Researcher: The target is a bacterial glutaredoxin: MTLQESDILVYTTKVCPYCHAAKGLLNQKGVKFKEIDVSDPVERLALIEKAKGRKTVPQIFIKSQHIGGYDDLKALDDRGELDPLLL

The starting nanobody, numbered sequentially rather than by an antibody scheme, is: QVQLQESGGGLVQAGGSLRLSCTVSGRTSGTNLMGWFRQAAGKGREFVAAMSWTYGSTYHTDSVKGRFTISKDSAKNTMYLQMNSLKPEDTAVYYCAHLVPGASIRNPENVDNWGQGTQVTVSS

Backbone model:
């Protein structure tokens, strides 16, 4: 079971404090992730399709599972449920 | 294998309106992004508008925002571009496009499939 960079996707924009927080949390876990910049509003349409209608950033996907935003990632970590997904 | 067929182009006076249609056939799993590009004589293809087919969200480039409206009729598998308050600078061949997620949507080189195009000519 090998976690590749492409197994974790983080949708972000250039000016996004919660995106920095999400990346910071993942960096603390020592995992690599692929960042997808959707600062251009038209690129947000691709996020909407992948995130089942959600338009906000960040949006985090781990092994194709939609985690949600930073609050969702943080809550998962606070419950001890994030580390098992990263194995 | 998405197939796209445009219609509705023509000659119109400045200030007039046209509605372009794009009939979509074939299905692709994993992507439902559709859009319109246009190409004026001697220029490259320029992004006009796009929509999320599944969720209805749209984006229009600044030069057409407020004048053009992208929409769809899912029952007819048809996308539309309602063009109001037309200006001579809107004169171009208009192309229906199937867009690939994960690549820049504005870049015509990332379009998966094109229609054949329909000419819109706006006279002063």
């Amino acid at each position: 079971m090998t976690l590749q960079e492409s197994d974790i996707l983080v949708y972000t924009t250039k000016v996004c404090p919660y995106c920095h927080a999400a990346k910071g949390l993942l960096n603390q876990k020592g995992v690599k992730f692929k960042e997808i910049d959707v600062s251009d509003p038209v690129e947000r349409l691709a996020l909407i399709e992948k995130a089942k209608g959600r338009k906000t950033v960040p949006q985090i996907f781990i092994k194709s599972q939609h985690i949600g935003g930073y609050d969702d990632l943080k809550a998962l970590d606070d419950r001890g449920e994030l580390d098992p997904l990263l194995l | 294998q998405v197939q796209l067929q445009e219609s509705g182009g023509g000659l119109v006076q400045a200030g007039g309106s046209l509605r372009l249609s794009c009939t979509v056939s074939g299905r692709t799993s994993g992507t439902n992004l559709m859009g319109w590009f246009r190409q004026a004589a001697g220029k490259g293809r320029e992004f006009v508008a796009a929509m999320s087919w599944t969720y209805g969200s749209t984006y229009h480039t600044d030069s057409v925002k407020g004048r053009f409206t992208i929409s769809k009729d899912s029952a007819k598998n048809t996308m539309y571009l309602q063009m109001n308050s037309l200006k001579p600078e809107d004169t171009a061949v208009y192309y229906c496009a199937h867009l690939v997620p994960g690549a820049s949507i504005r870049n015509p080189e990332n379009v998966d499939n094109w229609g054949q195009g329909t000419q819109v000519t706006v006279s002063s």

Modeller: All structures and outcomes here are computed predictions, not measurements.

Researcher: In the first trial, which way does affinity move with the binder mutation Y55P?

Modeller: Sharply downward, in the prediction. Y55, in CDR2, lies against target I48, E49, K52 and G53, and with proline the binder cannot be placed reliably. Proline removes the aromatic ring and restricts the backbone, and either could be responsible.

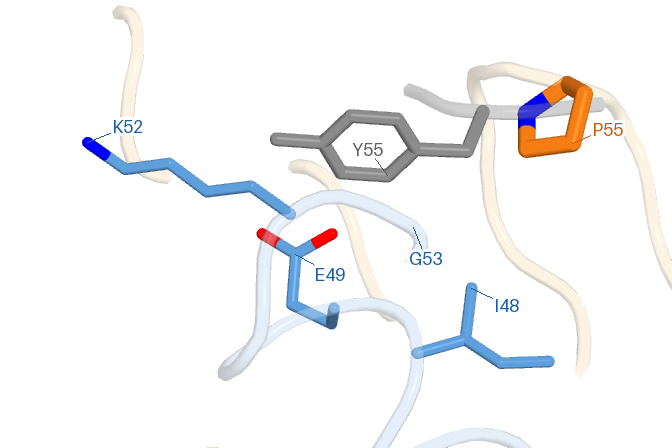
Y55P beside target I48, E49, K52 and G53, with the old side chain gray, the new one orange and target residues blue. Each close-up shows one of several predicted models, with close polar atoms joined by dashes; the discussion ignores those that don't recur across predictions.

Researcher: Is the binder improved by L33T?

Modeller: It appears not; predicted binding is far worse. L33, in CDR1, rests on the target's helical L45, A46 and E49. Threonine yields no dependable pose, perhaps being too short and polar for that patch.

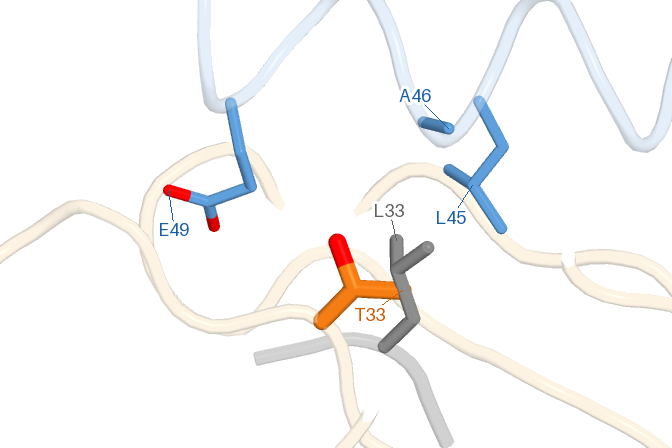
L33T beside target L45, A46 and E49.

Researcher: Is a variant with N32Y, L33Y and A103Y likely to gain or lose affinity?

Modeller: It is expected to lose a great deal. Binder N32 and A103 only graze target E49 and E43, respectively, so replacing the well-packed leucine is the natural suspect. With three mutations and an uncertain pose, that remains a guess.

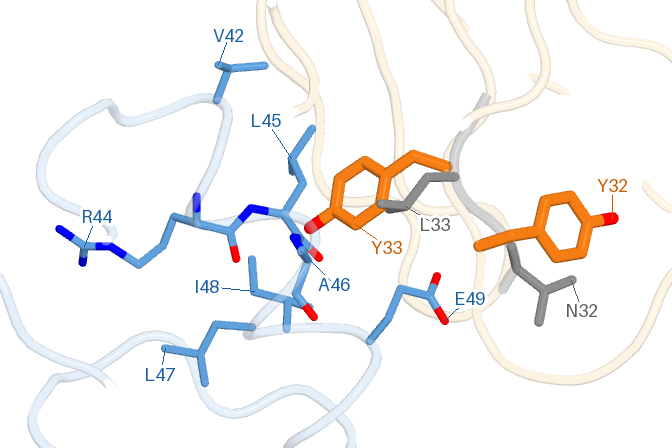
L33Y and N32Y, overlaid on the earlier design's pose, near target L45, A46, I48 and E49.

Researcher: Do N32H, S57F and P101D disrupt association?

Modeller: No, modelled association is about the same. Binder position 32 still only brushes target E49. In CDR2, F57 turns glancing contacts with target I48 and K55 into packing, while D101 in CDR3 gains a salt bridge to target K50. These additions bring no net benefit, so the starting design remains the running best.

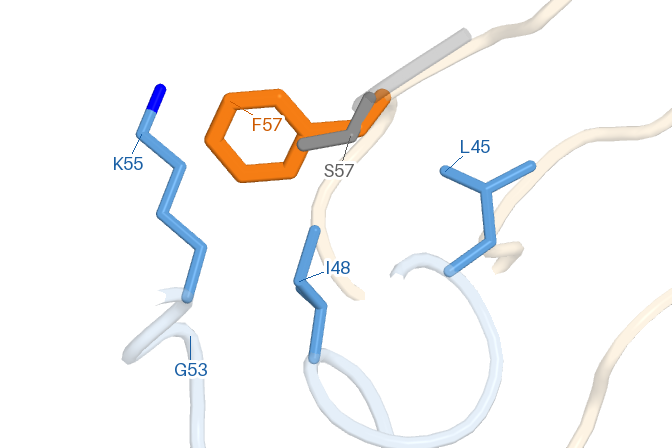
S57F beside target L45, I48, G53 and K55.

Researcher: Where does affinity go with T54N and G102D?

Modeller: It is predicted to stay put. Binder N54 keeps threonine's hydrogen bonds to target E49 and adds packing. In CDR3, where glycine only skims target A46, D102 makes a backbone hydrogen bond to target K34 and a salt bridge to K50. Neighbouring P101 also engages target Y11, A46 and K50. The contacts don't explain the flat result, and neither mutation is kept.

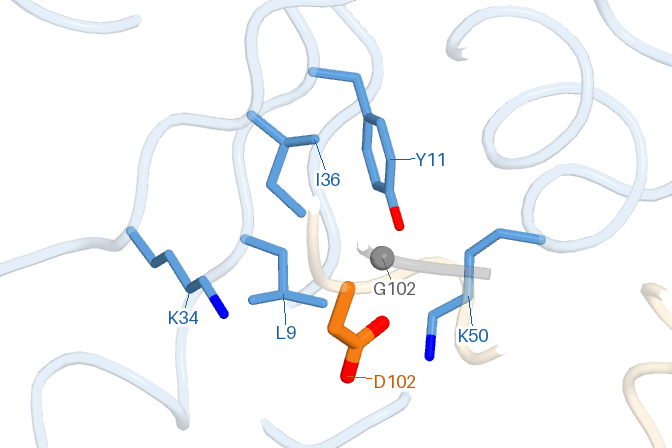
G102D beside target L9, Y11, K34, I36 and K50.

Researcher: Do L33I and R106T improve the binder?

Modeller: Apparently not; computed binding worsens, and no reliable pose emerges. R106, in CDR3, pairs with target D40 and leans on V42. Threonine lacks its charge, while isoleucine alters the shape at binder position 33, so either could contribute.

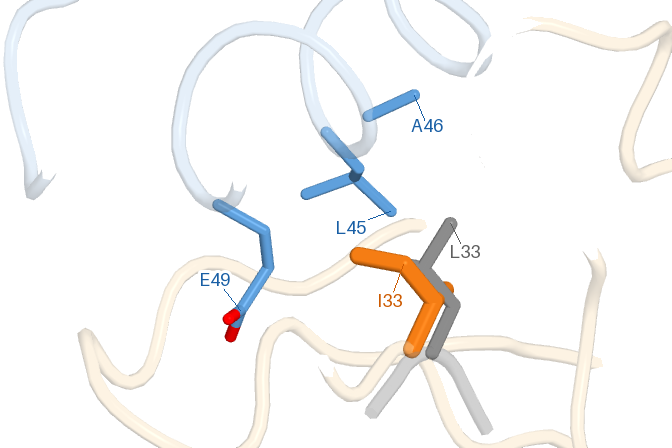
L33I beside target L45, A46 and E49.

Researcher: Assess whether T54Y, T58W and R106F together gain or lose affinity.

Modeller: A large loss is predicted, with the binder's placement uncertain. Bulky rings replace T54, which hydrogen-bonds to target E49, T58, which grazes target L45, and R106, the partner of target D40. Crowding and lost polar contacts are both plausible causes.

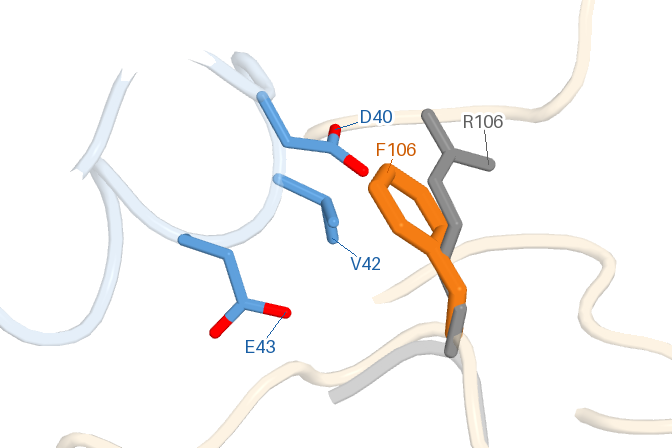
R106F, overlaid on the earlier design's pose, near target D40, V42 and E43.

Researcher: Do S52G and T54N disrupt association?

Modeller: No, predicted association is promoted, and this becomes the running best. In CDR2, G52 gives up serine's hydrogen bond to target E49, while N54 preserves threonine's bonds. Binder Y55 leaves target I48 and gains a backbone hydrogen bond to E49. The loop may settle differently, but neither mutation alone can be credited.

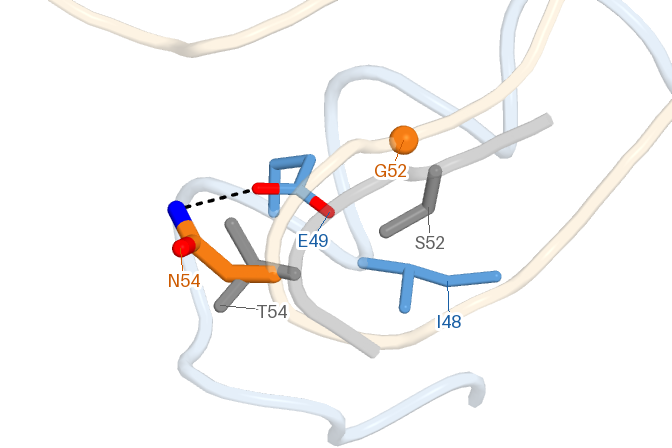
S52G and T54N beside target I48 and E49.

Researcher: Which direction does affinity take with G102A and I105W?

Modeller: Steeply downward, as modelled. Binder position 102 has no lasting contact either way. I105, in CDR3, sits against target V42 and E43, with a backbone hydrogen bond to E43. Tryptophan instead bonds to the backbone of target V42 and touches V42 and L45. Losing E43 may be the cost, though the mutations aren't separated.

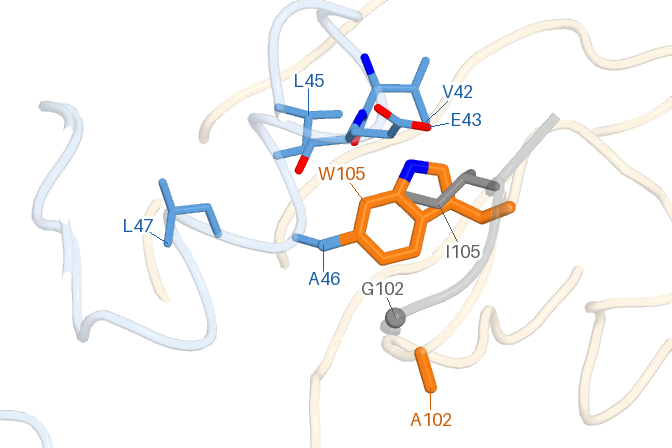
I105W and G102A beside target V42, E43, L45, A46 and L47.

Researcher: Is the running best improved by N32F, G52S and G102D?

Modeller: It appears so; predicted binding improves, and all three carry forward. F32 gains a backbone hydrogen bond to target E49, and the restored S52 bonds to it again. D102 reaches target L9 and K34 and pairs with K50. This design differs from the earlier T54N and G102D variant only by N32F, suggesting that phenylalanine helps in this setting.

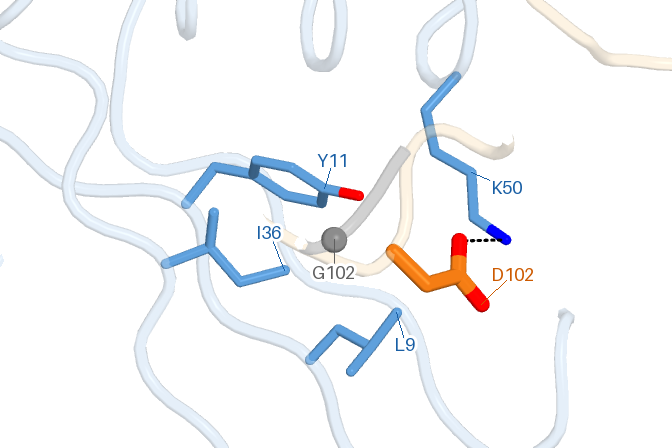
G102D beside target L9, Y11, I36 and K50.

Researcher: Is D102E likely to gain or lose affinity?

Modeller: Likely neither; computed affinity holds. Glutamate keeps the backbone hydrogen bond to target K34 and the salt bridge to K50, losing only the L9 contact. Either acid seems to serve, and the binder retains D102.

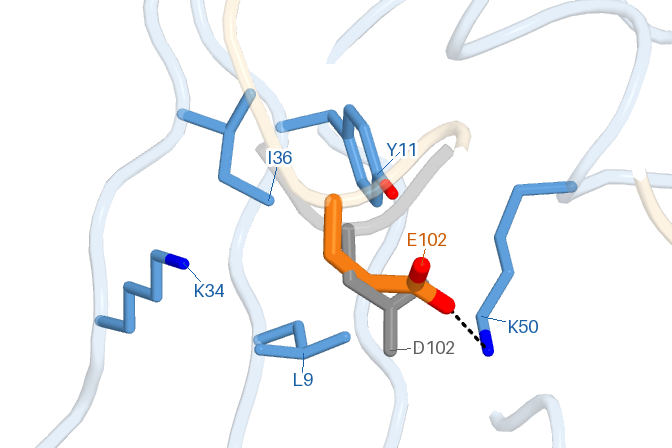
D102E beside target L9, Y11, K34, I36 and K50.

Researcher: Does L33H disrupt association?

Modeller: Yes, severely, in the prediction. Leucine's fit against target L45, A46 and E49 gives way to an unresolved pose. A polar ring probably suits this largely nonpolar spot poorly.

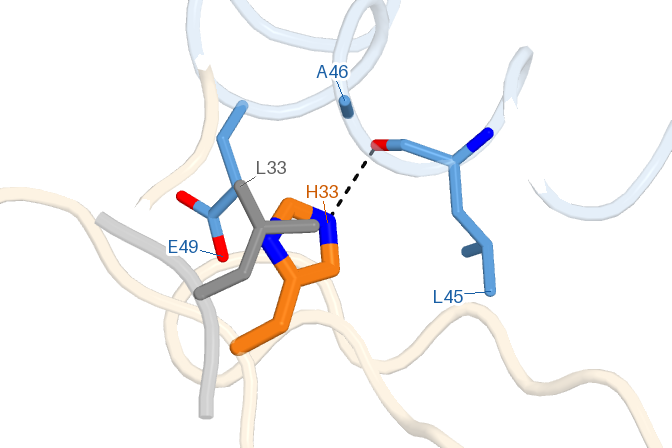
L33H beside target L45, A46 and E49.

Researcher: Which way does affinity move with L33P?

Modeller: Far downward, as computed. Proline still meets target A46 and E49, but both it and binder Y59 lose target L45. Alongside the other replacements here, this suggests that leucine's reach and shape matter as well as its hydrophobicity.

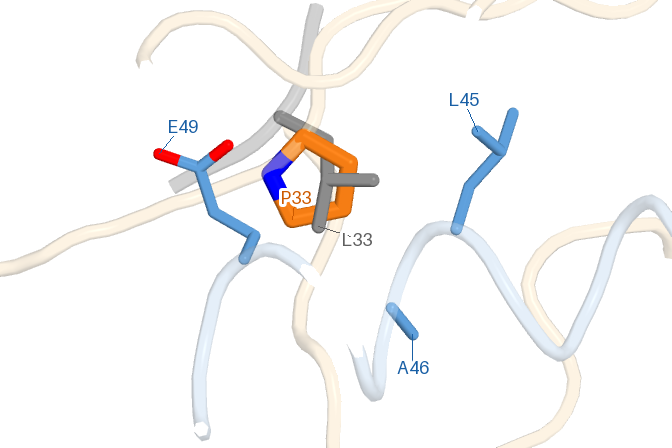
L33P beside target L45, A46 and E49.

Researcher: Is the binder improved by R106W?

Modeller: It appears not; modelled binding is much weaker. Tryptophan stays against target V42 but loses the salt bridge to D40 and the backbone hydrogen bond to E43. Binder Y59, P101 and D102 each shed a contact too. A positive charge seems valuable beside these target acids, consistent with both earlier trials that replace R106.

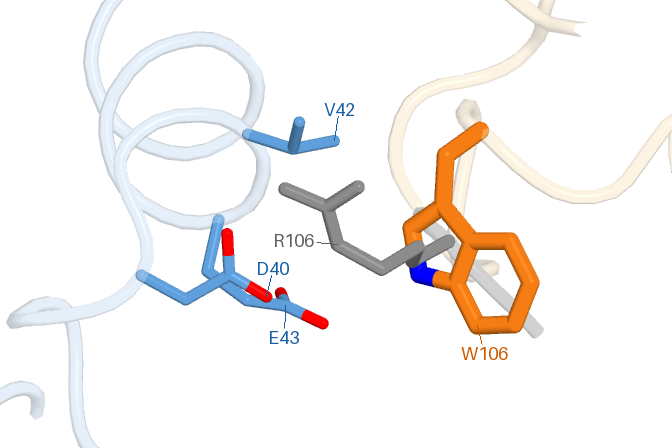
R106W beside target D40, V42 and E43.

Researcher: Assess whether Y59H gains or loses affinity.

Modeller: It is expected to gain, and it joins the running best. Histidine at this CDR2 position covers target P41, V42 and L45, as tyrosine does, while binder Y55 slips off target I48. These contacts don't account for the gain.

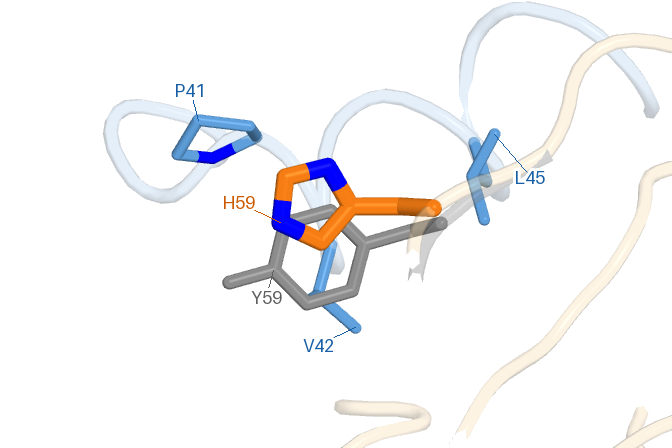
Y59H beside target P41, V42 and L45.

Researcher: Does Y55H disrupt association?

Modeller: No, predicted association is essentially unaffected, so Y55 stays. Histidine keeps target K52 and G53 and trades E49 for I48. Another flat ring seems acceptable where proline is not.

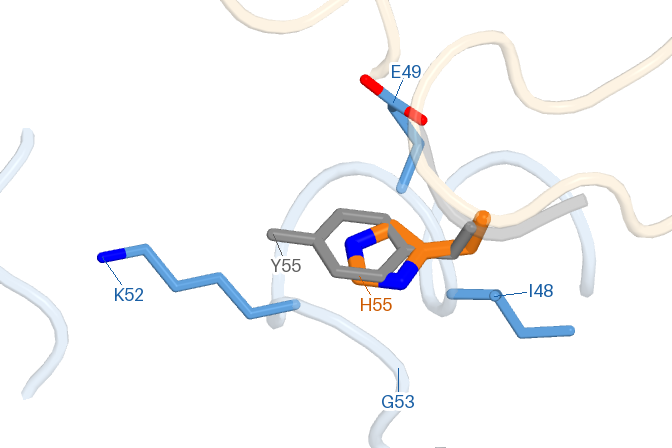
Y55H beside target I48, E49, K52 and G53.

Researcher: Where does affinity go with T31K and N54T?

Modeller: Downward, in the prediction. Binder position 31, in CDR1, still touches target E49. T54 keeps the hydrogen bonds to that glutamate but loses asparagine's packing, while binder Y55 regains target I48. The lost packing or the added charge could be responsible.

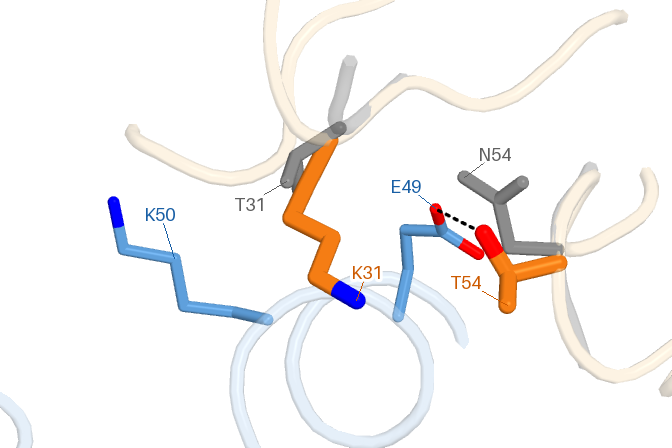
N54T and T31K beside target E49 and K50.

Researcher: Does P101I improve the binder?

Modeller: Apparently not; computed binding worsens greatly. P101 has a backbone hydrogen bond to target Y11 and nestles against A46 and K50. Isoleucine touches only target A46 and E49. Binder D102 also loses target L9 and K34, and binder H59 loses target L45. Proline may help shape CDR3, though an earlier combination tolerates aspartate here, so isoleucine's branched bulk may be the problem.

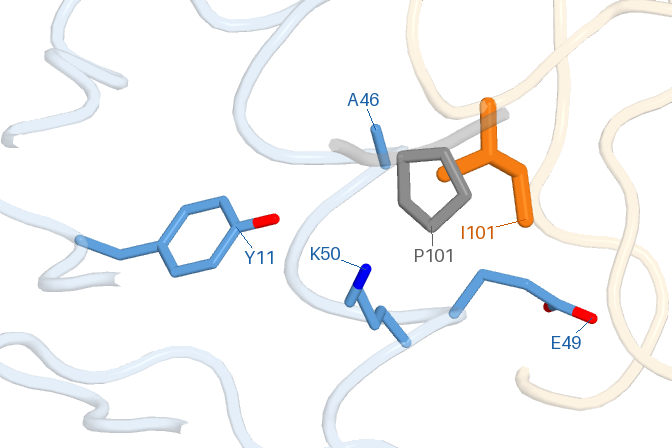
P101I beside target Y11, A46, E49 and K50.

Researcher: Which design is best overall?

Modeller: The one carrying N32F, T54N, Y59H and G102D. Its predicted binding is far better than the starting design's, with moderate confidence in the interface: QVQLQESGGGLVQAGGSLRLSCTVSGRTSGTFLMGWFRQAAGKGREFVAAMSWNYGSTHHTDSVKGRFTISKDSAKNTMYLQMNSLKPEDTAVYYCAHLVPDASIRNPENVDNWGQGTQVTVSS

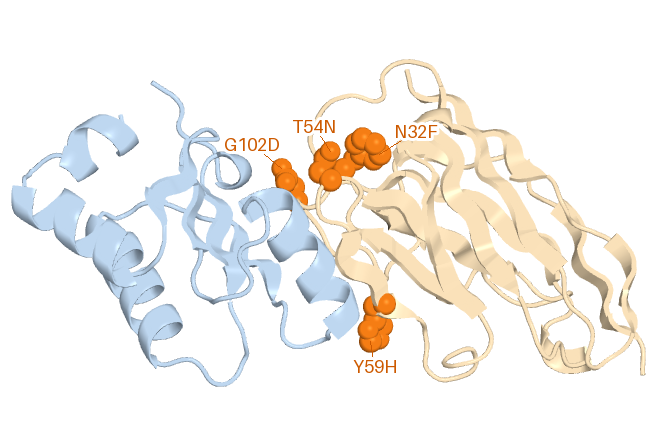
The final complex, with the target pale blue, the binder pale orange and side chains that differ from the start as orange spheres.

Researcher: What does this target want from a binder?

Modeller: The predictions favor nonpolar packing along its helix, with polar partners for the surrounding charges. Binder L33, framework F47 and I105 together cover target V42, L45 and A46, and histidine is preferred to tyrosine at binder position 59. Target E49 collects hydrogen bonds from binder S52 and N54, plus backbone bonds involving F32, W53 and N54.

They also favor arginine at binder position 106 for target D40, and accept either acid at 102 opposite target K50, with proline beside it at 101. Binder position 55 takes tyrosine or histidine. They disfavor replacing L33 or R106, proline at 55, isoleucine at 101 and probably tryptophan at 105. Extra contacts alone do not ensure better predicted binding.